The target is 3-oxo-tetronate 4-phosphate decarboxylase from Mucispirillum, or possibly one domain of it. The site is a surface of helices and loops that mixes hydrophobic and charged side chains.

Target sequence: MNYAADICEIGRRMYQRELVASNDGNISIRIDKNKVLITPTLTSKGFMKEEDIIMIDLDGNVIKGSKKPSSEYLLHTTVYKMRDDVNAVVHAHPVTVSAFAITGRAVDMSYMPEAFMSLGLFPVAKYARPGTEALAKSIEPFVKICNGCLLANHGAVSWAKDVYSAYYLMEQLEFYCKTSILAERIGTPNIIPVI

The binder is a nanobody, which starts as: QVQLVESGGGSVQAGGSLRLSCAASGYTIIGAYIAWFRQAPGKGDERVAVIGSLRASTNYADSVKGRFTISQDNAKNTVYLQMNSLKPEDTALYYCASILLKSTYDPDINWGQGTQVTVSS

Structure prediction before any mutation:
């Protein structure tokens, strides 16, 4: 298994799907209890090579790699410290999801029941300055409850047992948010009956 | 004052079934999300199942899909977790939470105290 290659592939998909721009976003995989592979800072996630991927411990100390790890590594390691069943974290700035994050608007999954069945809850965490310990603390209320959340005035983060599952949550979240806004713009969404 | 009271825990042999209840008081569960969590000894919490009470939409952890079913009874203001085909690794303190998503930040989250489930081989 090649976790560095998986990170690069997910980076490529995120870039191609316009879930990140410029050097935005970061991806990590936990390879054992105290070792994490993470994307470098200041690098387009669509054009990484495997040697760009950095190994850190849960305290952010570099174990292996020549580049600096993502400045938002605390966002990732906080999830790993709180959830033993999580082995991947994906952070992105999807356009529609970020609009919900900017407005503080909760993502209402009630328009499409299968969206909730796939995604679960994605609440909006309080604003905190990107790249700070405060940002990592802002998600703590949700790490045990959810598989991801929006980050106020910033973007979103998702987590799962593997990196493809974490990425699919992010991709589906953006598609759902876009669908929900378009439905509201073209009419009044129909109310699904209470069972 | 919001209160959640779990019940239905106990001991059962592997392959058996249990039904947990999460009874809410101090508010109605209609319009909230109710989740079941479990904490095995020496481990962190795992979210097991979530139900959105208004439309009865559900979400399950992979570890329990096909074996556990979350449901609700709005007249009794109660959410249930039906646990079938139980395994020793399902042994944990099970507890529920009420989650109200707001139009602003920080959803209201209220936790129950839990009910013990022990599955022997």
């Amino acid at each position: 298994m090649n976790y560095a290659a998986d990170i690069c592939e997910i980076g490529r998909r995120m870039y191609q799907r316009e879930l990140v721009a410029s050097n935005d976003g970061n991806i990590s995989i936990r390879i054992d209890k105290n070792k994490v592979l993470i994307t470098p800072t200041l690098t387009s996630k669509g054009f990484m090579k495997e040697e760009d991927i950095i190994m850190i411990d849960l305290d952010g100390n570099v174990i292996k790699g020549s580049k600096k790890p993502s400045s938002e590594y605390l966002l990732h390691t906080t999830v790993y410290k709180m959830r033993d069943d999580v082995n991947a974290v994906v952070h992105a700035h999807p356009v529609t999801v970020s609009a919900f994050a900017i407005t503080g608007r909760a993502v209402d999954m009630s328009y499409m029941p299968e969206a909730f069945m796939s995604l679960g809850l994605f609440p909006v965490a309080k604003y905190a300055r990107p790249g700070t310990e405060a940002l990592a603390k802002s998600i703590e209320p949700f790490v045990k409850i959810c598989n991801g959340c929006l980050l106020a005035n910033h973007g979103a983060v998702s987590w799962a047992k593997d990196v493809y599952s974490a990425y699919y949550l992010m991709e589906q979240l953006e598609f759902y948010c876009k669908t929900s806004i378009l439905a509201e713009r073209i009419g009044t969404p129909n109310i699904i009956p209470v069972i | 004052q919001v209160q959640l009271v779990e019940s239905g825990g106990g001991s059962v042999q592997a392959g058996g079934s249990l039904r947990l209840s999460c009874a809410a008081s101090g508010y109605t569960i209609i319009g909230a999300y109710i989740a079941w969590f479990r904490q095995a000894p020496g481990k962190g919490d795992e979210r097991v199942a979530v139900i959105g009470s208004l439309r009865a939409s559900t979400n399950y952890a992979d570890s329990v899909k096909g074996r556990f079913t979350i449901s609700q009874d709005n007249a009794k203001n109660t959410v249930y977790l039906q646990m079938n085909s139980l395994k020793p690794e399902d042994t944990a303190l099970y507890y529920c939470a009420s989650i109200l998503l707001k139009s602003t930040y920080d959803p209201d989250i209220n936790w129950g105290q839990g009910t013990q489930v022990t599955v022997s081989s």

Numbering runs sequentially along each chain and follows no antibody scheme. Every structure and effect described here comes from computational prediction, not measurement. Each round makes substitutions in the template, the best binder so far, and is judged against it.

## Round 1: Position 33

In the binder's CDR1, tyrosine 33 to arginine replaces a ring resting on the target's Phe116 and Leu121. The predicted outcome, relative to the template, is a loss. No reliable pose emerges, but a charged group probably suits these hydrophobic neighbours poorly.

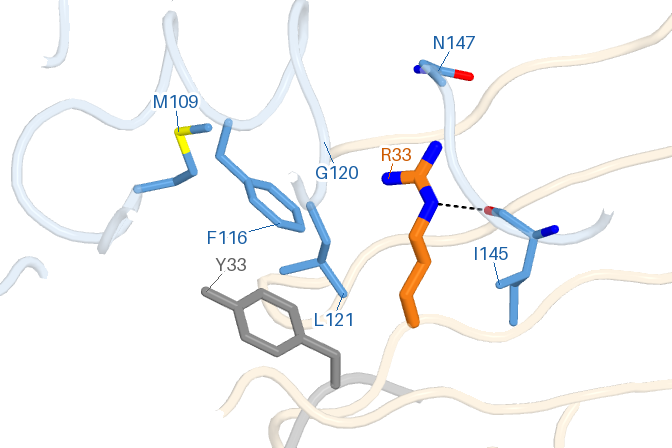
Tyrosine 33 to arginine, with the old side chain gray, the new one orange, and target residues, including Phe116 and Leu121, blue. Dashes in these pictures mark polar contacts in a single prediction; the text follows the consensus of the predictions, so the two can differ.

## Round 2: Position 101

Leucine 101 to arginine alters a CDR3 residue lying against the target's Leu121 and Pro123. In silico, affinity declines. The binder's placement is uncertain, though burying a charge against nonpolar side chains is a plausible cost.

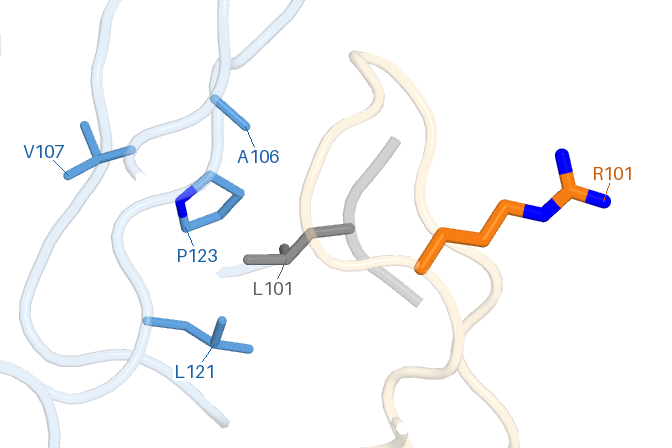
Leucine 101 to arginine, near the target's Leu121 and Pro123.

## Round 3: Positions 33 and 56

Tyrosine 33 to proline removes the ring from the target's Phe116 and Leu121, while alanine 56 to tryptophan enlarges a CDR2 residue with no stable contact. The pair seems to hurt predicted binding. The model settles on no pose, and either a constrained backbone or added bulk could be responsible.

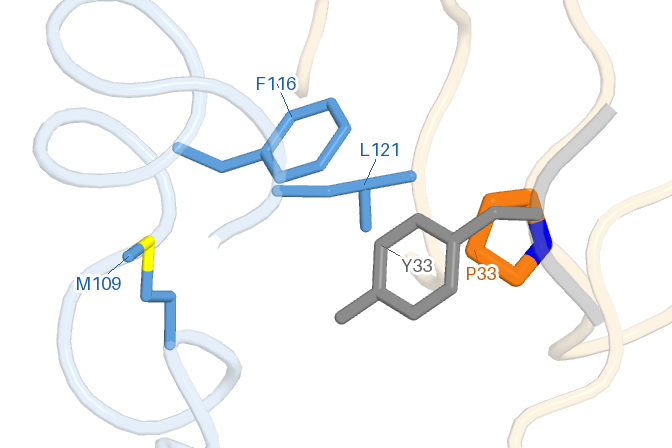
Tyrosine 33 to proline, near the target's Phe116 and Leu121.

## Round 4: Positions 33, 55 and 57

Tyrosine 33 to histidine joins two CDR2 substitutions, arginine 55 to threonine and serine 57 to glycine. On the target, the arginine hydrogen-bonds to Ser110 and touches Ile192, and the serine meets Phe116. Together they make essentially no difference to modelled complex formation.

His33 retains the target's Phe116 and Leu121, Thr55 touches Ser110 without the hydrogen bond, and Gly57 only grazes Phe116 and Met117. Keeping a ring at 33 may help preserve the fit. The template stays unchanged.

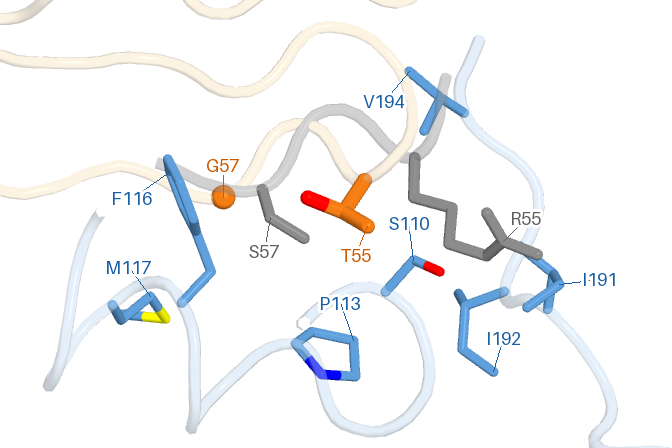
Arginine 55 to threonine and serine 57 to glycine, near the target's Ser110, Phe116 and Ile192.

## Round 5: Position 33

Tyrosine 33 to phenylalanine strips the hydroxyl from the ring on the target's Phe116 and Leu121. Computed binding holds steady, and the tyrosine stays. The hydroxyl may be dispensable, although an uncertain pose weakens that inference.

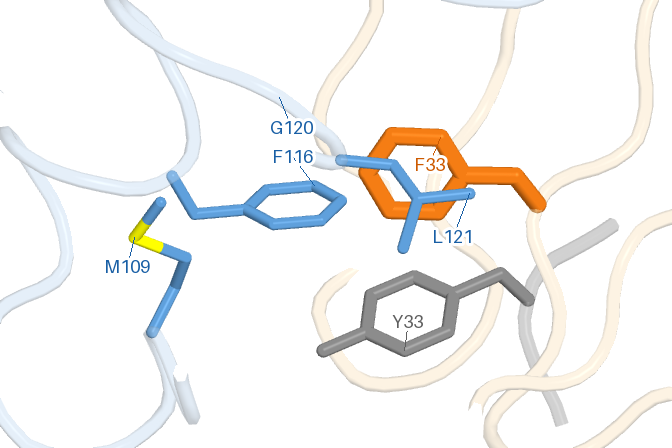
Tyrosine 33 to phenylalanine, near the target's Phe116 and Leu121.

## Round 6: Positions 99 and 105

Isoleucine 99 to histidine and tyrosine 105 to glycine both alter CDR3. The isoleucine touches the target's Leu121 and Ile145, and the tyrosine its Gly104, Val124, Lys126 and Ala152. With both in place, the binder is predicted to underperform the template. No dependable pose results, and either added polarity at 99 or the missing ring at 105 could explain the decline.

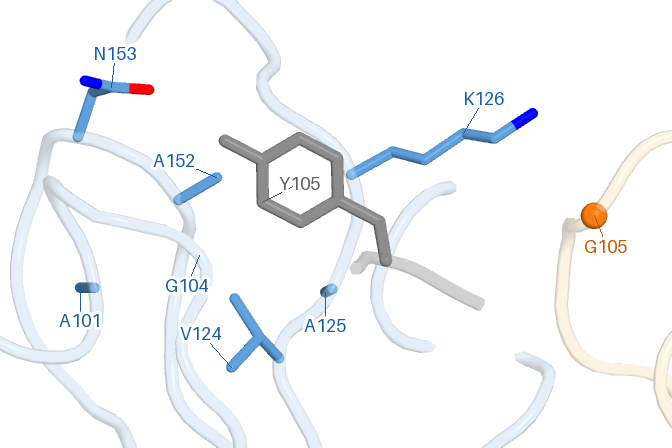
Tyrosine 105 to glycine, with the variant laid onto the earlier design's pose, near the target's Val124, Lys126 and Ala152.

## Round 7: Positions 33, 58 and 107

This round combines tyrosine 33 to tryptophan, threonine 58 to tyrosine and proline 107 to glutamate. On the target, the tyrosine contacts Phe116 and Leu121, the CDR2 threonine brushes Phe116 and Met117, and the CDR3 proline sits on Pro123 and Phe142. The computed result is a loss. The pose is unresolved, and crowding by larger rings cannot be separated from a new charge beside hydrophobic residues.

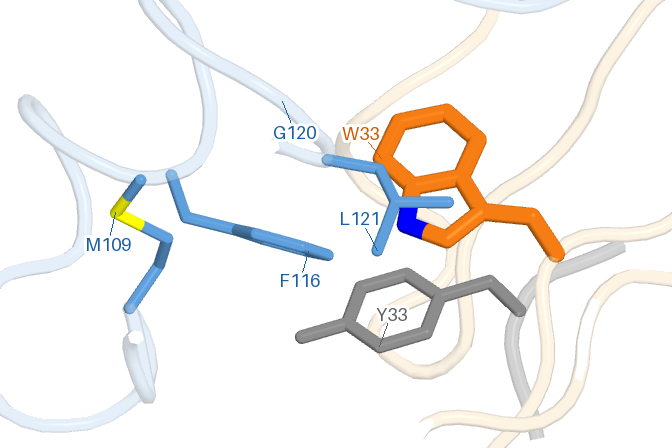
Tyrosine 33 to tryptophan, near the target's Phe116 and Leu121.

## Round 8: Position 109

Isoleucine 109 to phenylalanine enlarges a CDR3 side chain touching the target's Ile145. Modelled affinity falls below the template's. No convincing pose is found, but the rigid ring may be too large for this space.

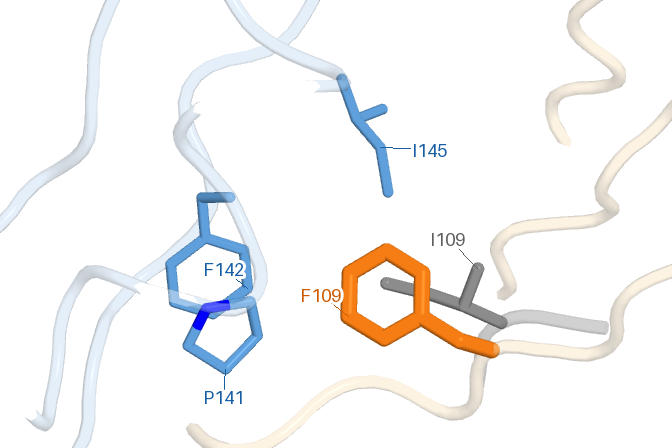
Isoleucine 109 to phenylalanine, near the target's Pro141, Phe142 and Ile145.

## Round 9: Position 57

Serine 57 to tyrosine enlarges a CDR2 residue that touches only the target's Phe116. The substitution seems to help predicted binding, and the variant becomes the template.

Tyr57 spreads across the target's Phe116, Met117 and Gly120, probably covering hydrophobic surface that serine leaves exposed. The binder's Tyr33 exchanges Phe116 for Gly120, and its Thr104 gains a hydrogen bond to the backbone of the target's Gly104.

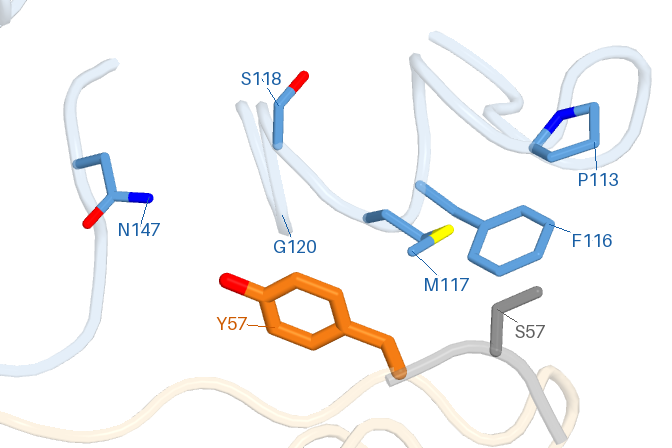
Serine 57 to tyrosine, near the target's Phe116, Met117 and Gly120.

## Round 10: Positions 33, 54 and 55

Tyrosine 33 to lysine accompanies leucine 54 to glutamine and arginine 55 to lysine. The old residues touch, respectively, the target's Gly120 and Leu121, its Val194, and its Ser110. The consequence for modelled complex formation is a large loss, with no trustworthy pose. A charge at 33 recalls round 1, but the other substitutions may contribute.

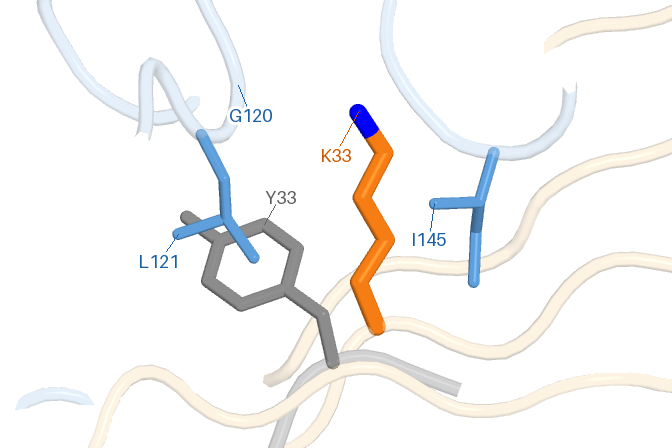
Tyrosine 33 to lysine, near the target's Gly120, Leu121 and Ile145.

## Round 11: Positions 55 and 102

Arginine 55 to threonine shortens a residue touching the target's Ser110, and lysine 102 to leucine changes a CDR3 residue without a lasting contact. Computed binding improves, and both are carried forward.

Thr55 now rests on the target's Phe116, while Leu102 makes no stable contact. The binder's Tyr105 and Asp106 gain hydrogen bonds to the backbone of the target's Tyr127 and Val124, although Thr104 loses its own. CDR3 may be better seated, but neither substitution can be credited alone, and Thr55 also appears in the neutral round 4.

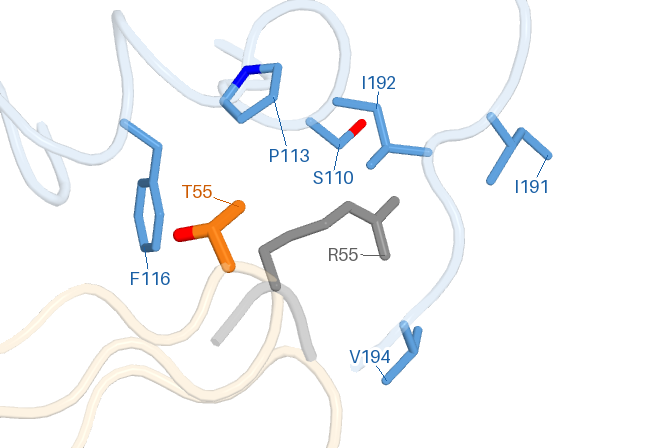
Arginine 55 to threonine, near the target's Ser110 and Phe116.

## Round 12: Position 99

Isoleucine 99 to leucine moves the branch point of a side chain touching the target's Leu121 and Ile145. The variant is expected to underperform the template. Leu99 keeps Leu121 but trades Ile145 for Pro123, suggesting that shape matters here as well as hydrophobicity.

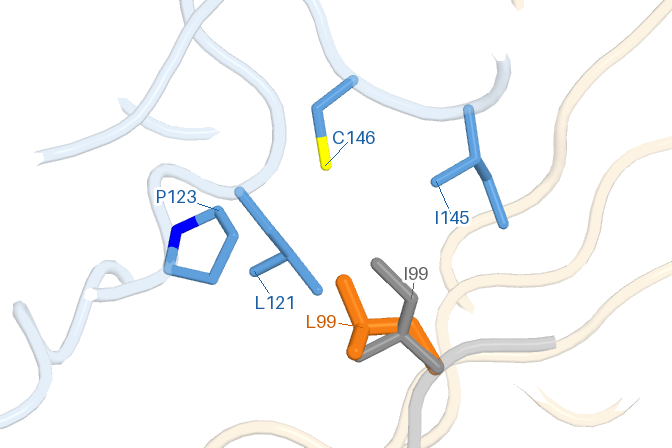
Isoleucine 99 to leucine, near the target's Leu121, Pro123 and Ile145.

## Round 13: Position 109

Isoleucine 109 to valine trims a residue that by now lies on the target's Pro141 and Phe142. The predicted outcome is a gain, and valine enters the template. Val109 keeps both contacts and adds the target's Ile145. Together with round 8, this suggests a tight space that favors a compact side chain.

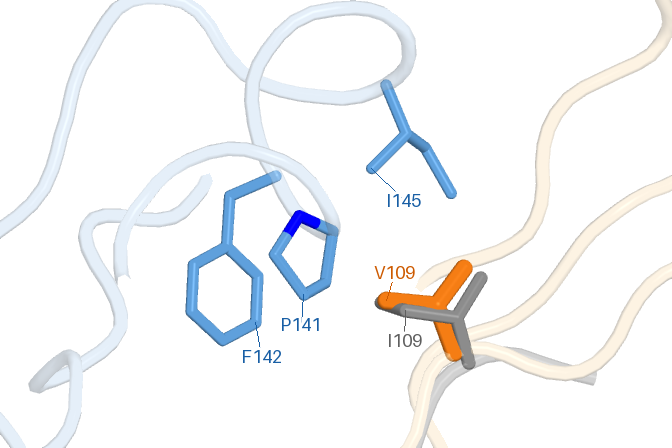
Isoleucine 109 to valine, near the target's Pro141, Phe142 and Ile145.

## Round 14: Positions 57 and 97

Tyrosine 57 to valine removes the ring from the target's Phe116 and Met117, and alanine 97 to methionine lengthens a CDR3 residue that just reaches its Ile145. In silico, affinity declines sharply, and no credible pose remains. Lost aromatic coverage would agree with round 9, though crowding by methionine is also possible.

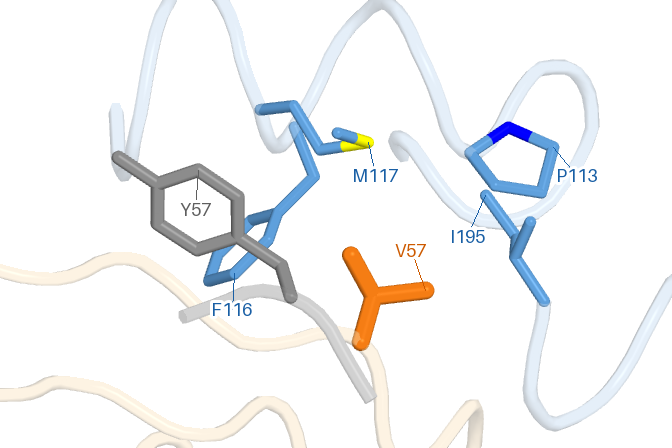
Tyrosine 57 to valine, near the target's Phe116 and Met117.

## Round 15: Positions 31, 34 and 104

Glycine 31 to lysine and isoleucine 34 to valine in CDR1 join threonine 104 to lysine in CDR3. None of the old residues contacts the target consistently. The set seems to help predicted binding and is kept.

Lys31 and Val34 make no stable contact, Lys104 skims the target's Gly104, and the binder's Leu102 now reaches the target's Asp108. These contacts do not clearly explain the gain.

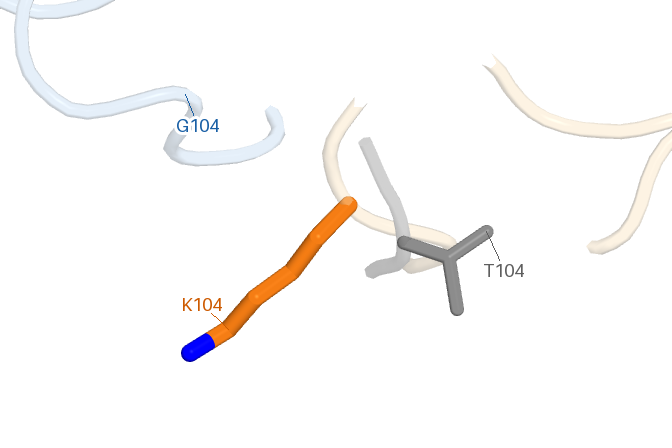
Threonine 104 to lysine, near the target's Gly104.

## What the predictions favor

The best design overall comes from round 15: QVQLVESGGGSVQAGGSLRLSCAASGYTIIKAYVAWFRQAPGKGDERVAVIGSLTAYTNYADSVKGRFTISQDNAKNTVYLQMNSLKPEDTALYYCASILLLSKYDPDVNWGQGTQVTVSS

It carries Lys31, Val34, Thr55, Tyr57, Leu102, Lys104 and Val109. Its predicted binding is far better than the starting design's, and its interface is modelled with confidence.

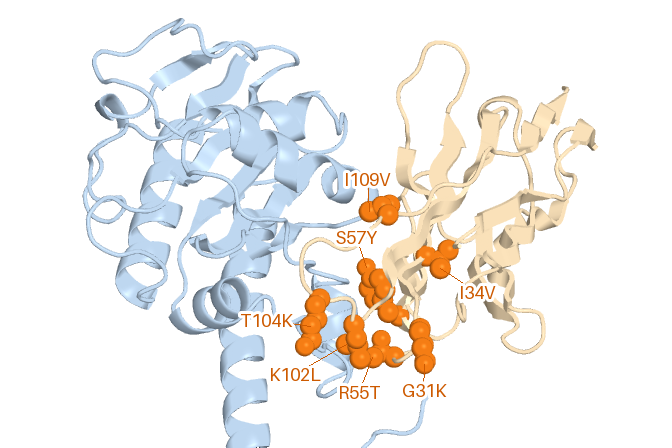
The final complex, with the target pale blue, the binder pale orange, and side chains that differ from the start as orange spheres.

The predictions favor covering the target's Phe116, Met117, Gly120 and Leu121 with a tyrosine at binder position 57 and a medium-sized aromatic ring at 33, supported by leucine at 101. Around the target's Pro141, Phe142 and Ile145, they favor closely fitted aliphatic side chains, namely isoleucine at 99 and valine at 109.

The binder's Tyr105 and Asp106 hydrogen-bond to the target's backbone, its Pro107 rests on Pro123 and Phe142, and its framework Asp45 forms a salt bridge with Lys144, although none is tested alone. The predictions argue against arginine at 33 or 101, leucine at 99 and a bulky ring at 109.